# Reading a minibinder interface, mutant by mutant

The target is a phage tail protein from Bradyrhizobium, possibly a single domain of it.

Target sequence: MPVGEYVSPDGRLKFLVTCPDGDWTVGFDGFPWHTHGSILAELSGQDEISAVERFLADLIGNVSVIALTRISGELTSVWVTDDPQGALRDCRKYGQDDETVEFRLWNGTRVDI

Our 72-residue starting minibinder: NRVLNDDEKDALEHLQNKMKKIVKFYSKNPKYAKPLEEGIAEFNSIVQQLKSGKIDSKIMFFLSKVLFRRFF

A model of the two together, with the target as the first chain:
């Protein structure tokens, strides 16, 4: 059972905050990408709960860049990226012929790279 | 195992370098030992699928990116 569920203003994305067996885990419902409070804490230098809260605040506050990968038009991956230019470059150089990546904010605003 | 072409070798080397950075960053902390061990095993499985011809390099790259995002 999730600790928190957050639906984007356009209704298209759901972000889940869970803590199974004390392991803070966050990601987008229906997609394989996730990260852990312990990883966020190590990267930020904060305790786990504070790191998760800051990550969530940045996401909902339209600071974080969300990447969306499609293959043949089907959405296959959604994740928060700290390097959208690198994600675009990797998609172009190594991606499948029908693979695309696009970027947005939580509120649905398109991010052009 | 099949012979990889130059593009496949380039993509594999790129991904191996990313995996090495993940291992370097996380290996010193025992809290990450299990997720790191599972990630390494999963990456090795993806590479073996490429070498055996079950997937091409573009599918390998996609699967590896999904795996690596659990650490970035």
């Amino acid at each position: 059972m999730p600790v928190g569920e957050y639906v984007s203003p356009d209704g298209r994305l759901k972000f889940l905050v869970t803590c199974p067996d004390g392991d803070w885990t966050v990601g987008f419902d229906g997609f394989p990408w996730h990260t852990h409070g312990s990883i966020l804490a190590e990267l930020s230098g904060q305790d786990e709960i504070s790191a998760v809260e800051r990550f969530l605040a940045d996401l909902i506050g339209n600071v974080s860049v969300i990447a969306l990968t499609r293959i043949s038009g089907e959405l296959t991956s959604v994740w928060v990226t700290d390097d959208p230019q690198g994600a675009l470059r990797d998609c172009r150089k190594y991606g499948q012929d029908d693979e695309t990546v696009e970027f947005r904010l939580w509120n649905g605003t398109r991010v052009d790279i | 195992n099949r012979v990889l072409n130059d593009d496949e070798k380039d993509a594999l080397e790129h991904l191996q370098n990313k995996m090495k950075k993940i291992v370097k960053f996380y290996s010193k902390n025992p809290k990450y030992a299990k997720p790191l061990e599972e990630g390494i095993a999963e990456f090795n499985s993806i590479v073996q699928q490429l070498k055996s011809g079950k997937i091409d390099s573009k599918i390998m790259f996609f699967l590896s990116k999904v795996l690596f995002r659990r650490f970035f």

The target's site includes two helical patches, around Ile39 and Tyr94, a strand carrying Ser77 and Trp79, and a loop carrying Trp33. All structures and binding outcomes here are computed predictions, not laboratory measurements.

Each mutant is built from, and compared with, the working design, meaning the best binder so far. Mutations are always in the binder.

## Helix 3 and the loop after helix 1

Problem: Are p.Tyr32Ile, p.Phe61Leu, p.Phe62Val and p.Arg69Ile together positive, negative or null for affinity?

Solution: Strongly negative, by prediction. The original side chains rest against target Ile39, Asp90/Tyr94, Ile71 and Trp33/Trp79, respectively. Smaller replacements may underfill these surfaces, but the mutant cannot be placed reliably.

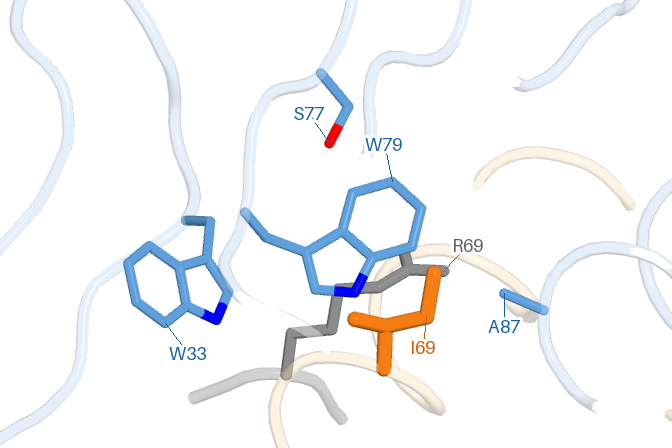
p.Arg69Ile overlaid on the earlier pose near target Trp33 and Trp79, with the old side chain gray, the new orange and target residues blue. Dashes in these pictures mark polar contacts in a single prediction; only those that persist from model to model count as bonds in the text.

Problem: Briefly, what do p.Lys31Ile and p.Lys58Val do to binding?

Solution: They are predicted to impair it. Binder Lys31 only grazes target Ser38, while binder Lys58 hydrogen-bonds to the backbone of target Gly95. Valine's side chain cannot do that, a possible cause, though the new pose is uncertain.

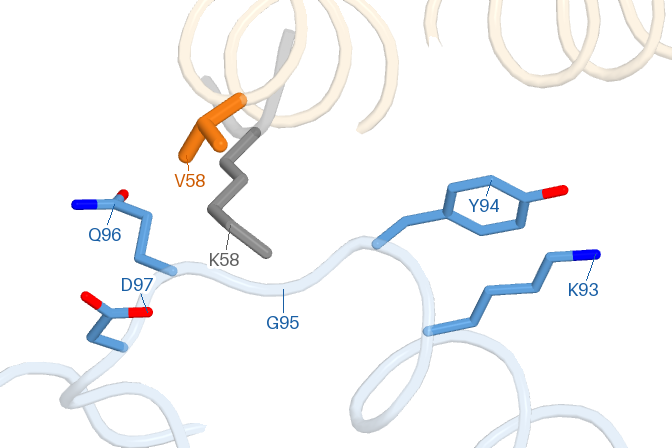
p.Lys58Val near target Gly95 and Gln96.

Problem: Does binding drop with p.Phe61Pro and p.Arg69Gln?

Solution: Yes, predicted binding drops sharply, leaving no dependable pose. Proline may disrupt binder helix 3, and glutamine may cover the target's tryptophans less well than arginine.

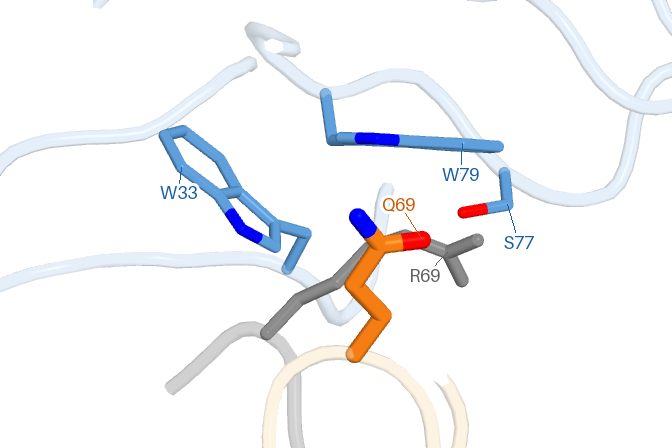
p.Arg69Gln near target Trp33, Ser77 and Trp79.

## Helix 1 and the binder's C-terminal end

Problem: How does p.Phe25Leu rate for affinity?

Solution: Strongly positive in the prediction, and it joins the working design. Leucine keeps phenylalanine's contacts with target Glu42 and Leu43 and adds target Ile39, suggesting that a branched side chain fits this helix better. Binder Lys28 also settles against target Glu42.

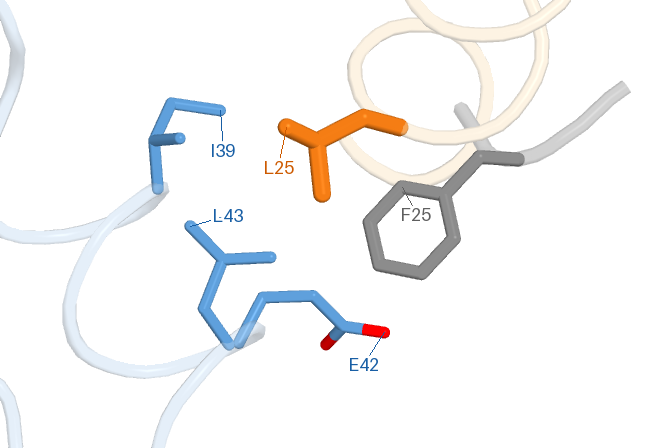
p.Phe25Leu near target Ile39, Glu42 and Leu43.

Problem: What about p.Phe72Gln and binding?

Solution: No appreciable predicted effect, so it is set aside. Both residues make a backbone hydrogen bond with target Trp33, and the ring appears dispensable.

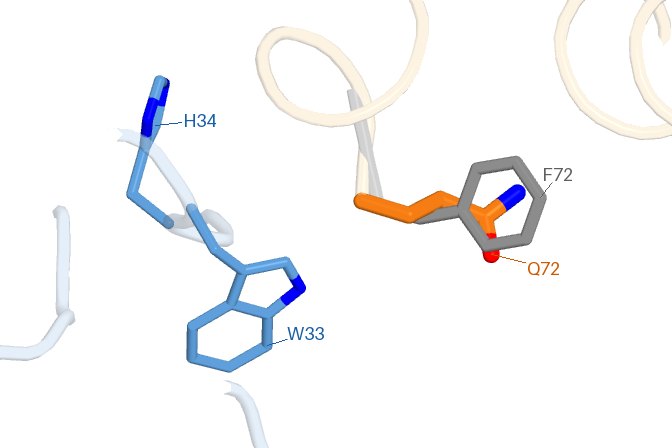
p.Phe72Gln near target Trp33 and His34.

Problem: Does binding fall with p.Lys28Tyr, p.Lys58Thr, p.Arg70Leu and p.Phe71Ser?

Solution: Yes, modelled binding falls steeply. The originals provide a salt bridge to target Glu42 and hydrogen bonds to target Gly95 and His34. Without a trustworthy pose, we cannot tell which survive.

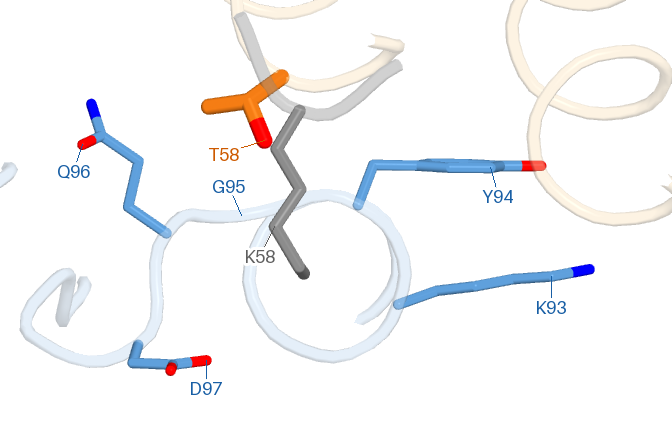
p.Lys58Thr overlaid on the earlier pose near target Gly95 and Gln96.

Problem: Is p.Arg69His positive, negative or null?

Solution: Positive for predicted affinity, and it is carried forward. Histidine gives up a hydrogen bond to target Ser77, stays against target Trp33 and Trp79, and gains a backbone-to-backbone hydrogen bond with target His34. A compact ring may suit this aromatic surface.

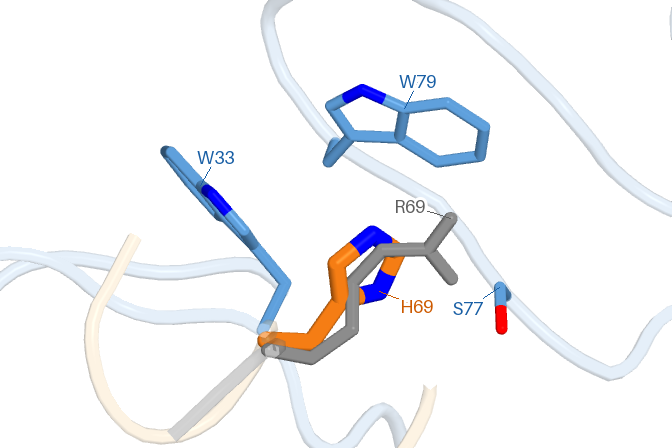
p.Arg69His near target Trp33, Ser77 and Trp79.

## Around the target's Tyr94 and tryptophans

Problem: What do p.His14Phe, p.Gln49Glu, p.His69Phe and p.Phe72Gln do together?

Solution: They greatly impair predicted binding. Binder positions 14 and 72 lose hydrogen bonds to target Asp90 and Trp33, respectively, although binder Phe69 broadens its contacts. Position 49 has no lasting contact either way. No single mutation can be blamed.

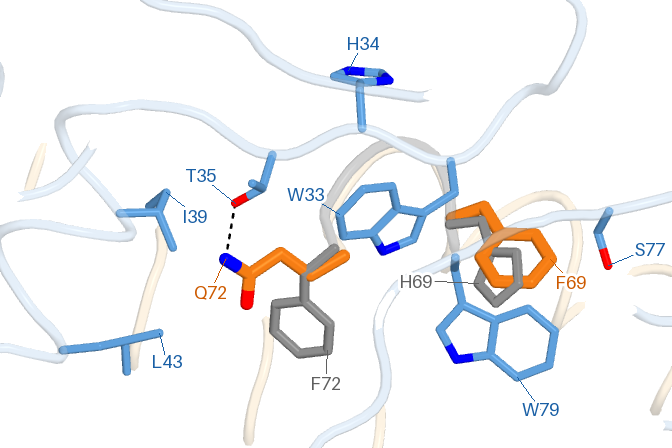
p.His69Phe and p.Phe72Gln near target Trp33, His34 and Trp79.

Problem: Does binding drop with p.His14Glu?

Solution: Yes, the computed drop is large. Histidine lies against target Tyr94 and hydrogen-bonds to target Asp90. Glutamate plausibly repels that aspartate, though no reliable pose emerges.

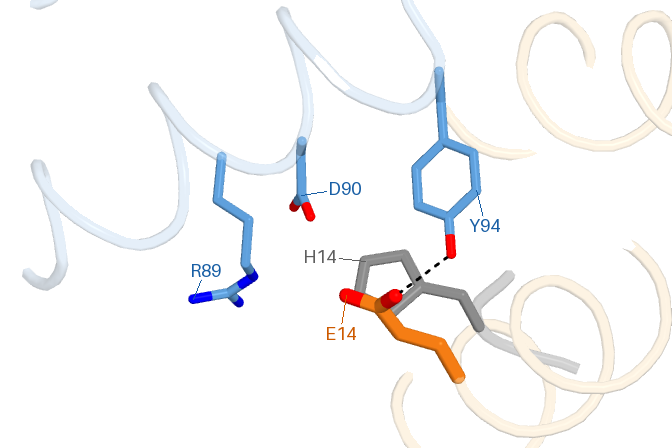
p.His14Glu near target Asp90 and Tyr94.

Problem: How would you rate p.His69Tyr?

Solution: Negative for predicted affinity. Tyrosine touches target Pro32 and Trp33 but loses target Trp79 and the backbone bond to target His34. Its hydroxyl-tipped ring may be too long here.

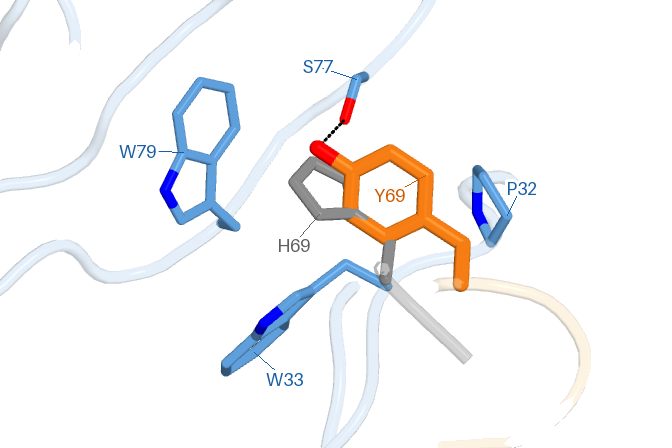
p.His69Tyr near target Pro32, Trp33 and Trp79.

Problem: In brief, how does p.Lys65Arg affect binding?

Solution: Essentially no predicted effect, so lysine stays. Either positive side chain forms a salt bridge with target Glu99.

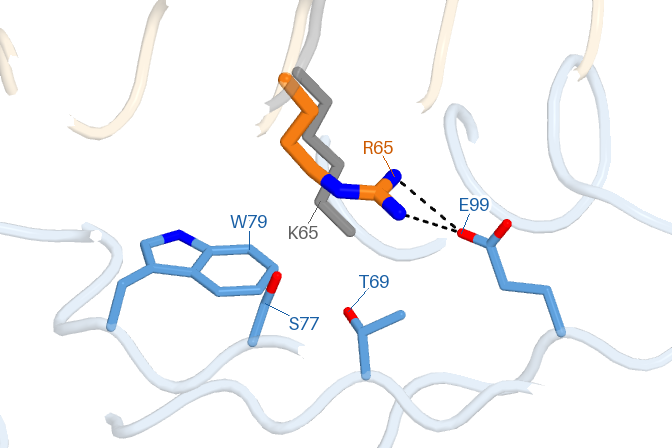
p.Lys65Arg near target Trp79 and Glu99.

Problem: Does binding decline with p.Asp10Gln, p.Ala11Met, p.Tyr26Ile and p.Lys65Gln?

Solution: Yes, steeply in the prediction. Salt bridges to target Lys93, Glu99 and Asp23 disappear, along with a hydrogen bond to target Tyr94 and packing against target His36. These losses may add up.

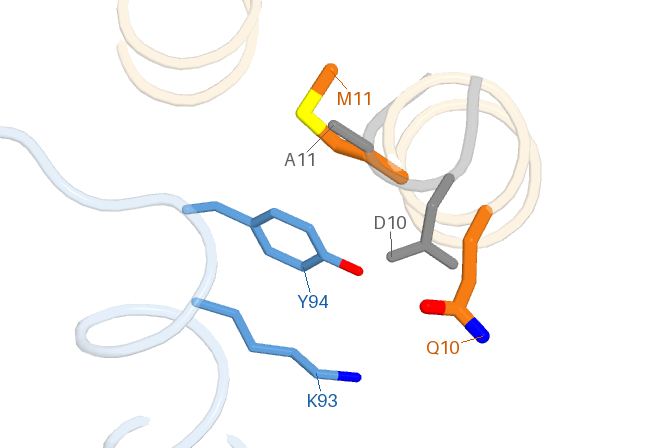
p.Asp10Gln and p.Ala11Met near target Lys93 and Tyr94.

Problem: Are p.Ala11Val and p.His14Phe jointly positive, negative or null?

Solution: Negative for computed affinity. Both positions still touch target Tyr94, but target Asp90 loses its hydrogen bond from binder His14 and its salt bridge with binder Lys18. Crowding by valine could also contribute.

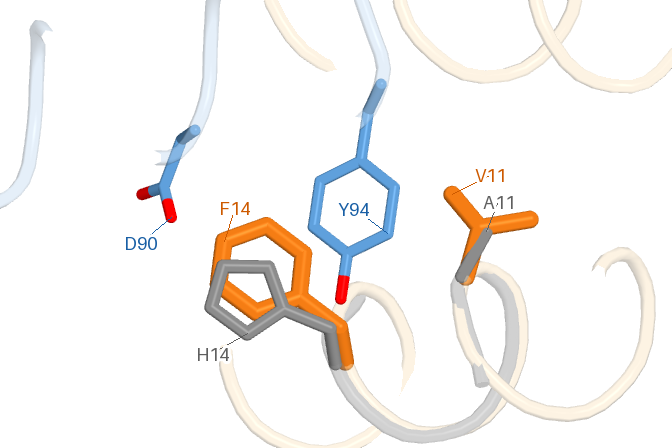
p.His14Phe and p.Ala11Val near target Asp90 and Tyr94.

Problem: What does p.His14Tyr do to binding?

Solution: It is predicted to impair it. Tyrosine retains the hydrogen bond to target Asp90 and the packing against target Tyr94, so the contacts leave this unexplained.

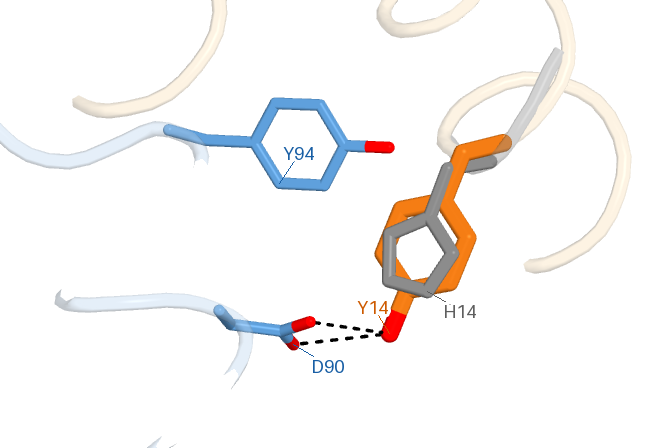
p.His14Tyr near target Asp90 and Tyr94.

## The target's isoleucines

Problem: Does binding drop with p.Tyr26Met?

Solution: No, predicted binding holds steady, and tyrosine stays. Methionine loses target His36 and only brushes target Ile39. New contacts may compensate: binder Val66 with target Pro32, and binder Phe72 with target Ile39.

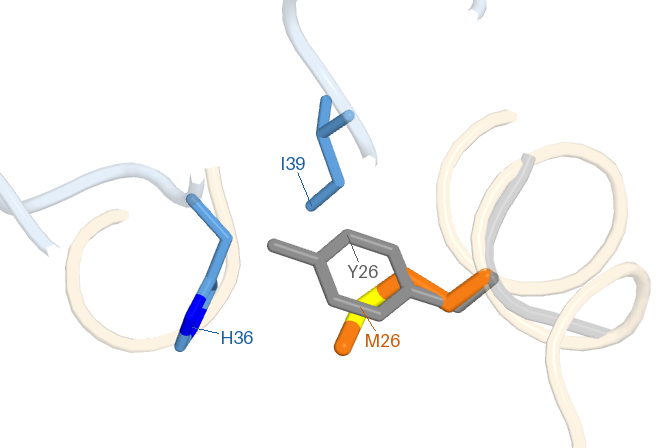
p.Tyr26Met near target His36 and Ile39.

Problem: How does p.Phe62Tyr rate?

Solution: Null for expected affinity, so the working design is unchanged. Either ring rests on target Ile71, and the hydroxyl finds no evident partner.

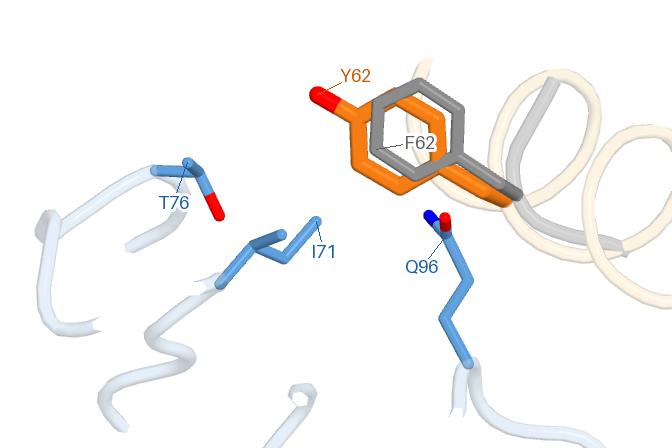
p.Phe62Tyr near target Ile71, Thr76 and Gln96.

## Across the binding face

Problem: What do p.Asp7His and p.Phe72Gln do to binding?

Solution: They improve predicted binding, and both are kept. Where aspartate had no stable contact, binder His7 meets target Lys93 and Tyr94, hydrogen-bonding to the lysine's backbone. Binder Gln72 lies against target Trp33, and its backbone hydrogen bond shifts to target Thr35. Since p.Phe72Gln alone was neutral earlier, histidine is the likelier contributor, though the background differs.

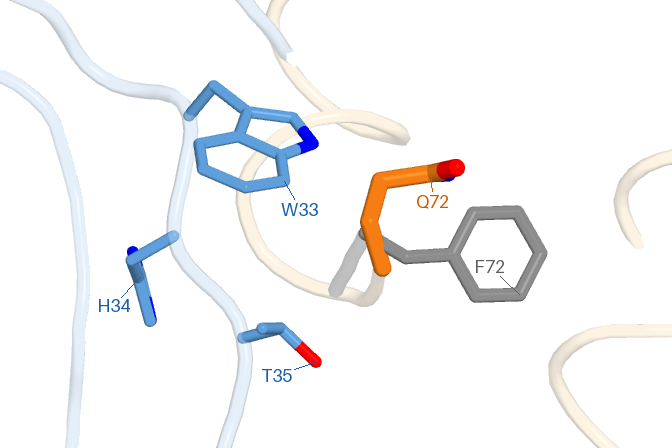
p.Phe72Gln near target Trp33, His34 and Thr35.

Problem: Does binding fall with p.Lys18Gln, p.Asn29Phe, p.Val66Gln and p.His69Phe?

Solution: No, modelled binding climbs, and all four enter the working design. Binder Phe29 covers target Ser38, Ile39 and Glu42, a patch asparagine scarcely reached. Binder Gln66 hydrogen-bonds to target Ser77, and binder Phe69 adds target Pro32 and Ser77 to histidine's contacts. Together these gains apparently outweigh lost salt bridges to target Asp90 and Glu99.

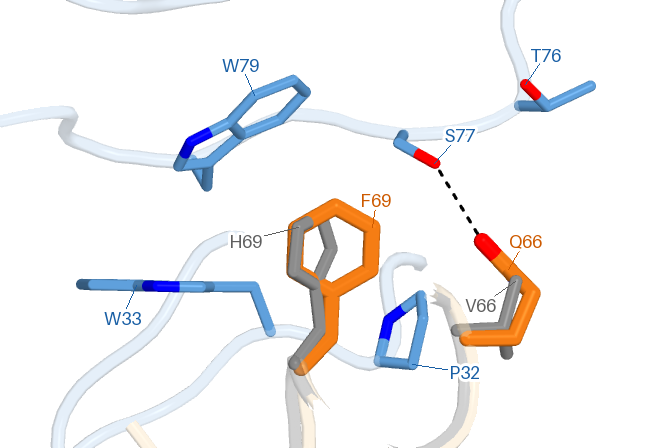
p.His69Phe and p.Val66Gln near target Pro32, Trp33, Ser77 and Trp79.

Problem: Is p.His14Phe alone positive, negative or null?

Solution: Null, by prediction, so histidine stays. Phenylalanine loses the hydrogen bond but still lies against target Asp90 and Tyr94, while binder Phe61 gains contact with target Gly95. That bond seems dispensable in this background.

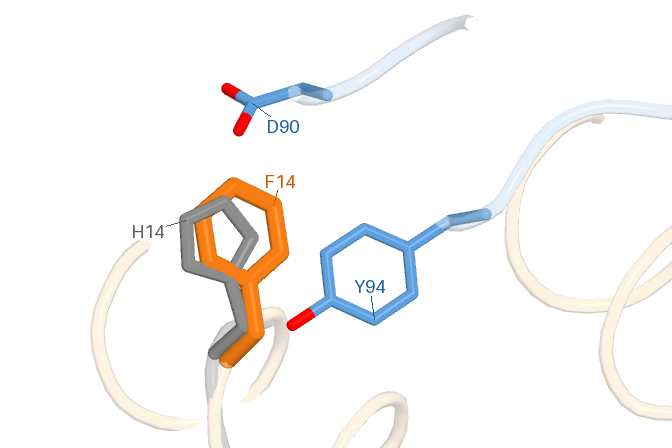
p.His14Phe near target Asp90 and Tyr94.

## What this target wants

The best design carries p.Asp7His, p.Lys18Gln, p.Phe25Leu, p.Asn29Phe, p.Val66Gln, p.Arg69Phe and p.Phe72Gln. It has a confidently modelled interface and is predicted to bind far better than the start.

Final sequence: NRVLNDHEKDALEHLQNQMKKIVKLYSKFPKYAKPLEEGIAEFNSIVQQLKSGKIDSKIMFFLSKQLFFRFQ

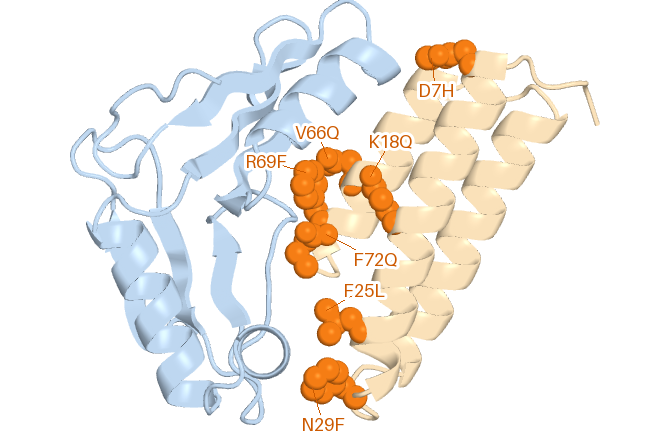
The final complex, with the target pale blue, the binder pale orange and side chains that differ from the start as orange spheres.

At the target's Ile39 helix, the predictions favor leucine at binder position 25, the clearest single gain. Binder Tyr26, Phe29 and Tyr32 add aromatic packing, flanked by salt bridges from binder Lys28 and Lys31.

Around target Tyr94, they favor the combination of binder His7, Asp10, Ala11 and Phe61, with histidine or, in the final background, phenylalanine at 14. Target Ile71 accepts phenylalanine or tyrosine at binder position 62.

At the target's tryptophans, they favor a ring without a hydroxyl at binder position 69: histidine, or phenylalanine in the combination that includes binder Gln66. Backbone hydrogen bonds tie this end of the binder to target His34 and Thr35.

The predictions argue against glutamate or tyrosine at binder position 14, tyrosine at 69, and combinations that shrink several packing residues, strip several polar contacts without replacement, or put proline in helix 3.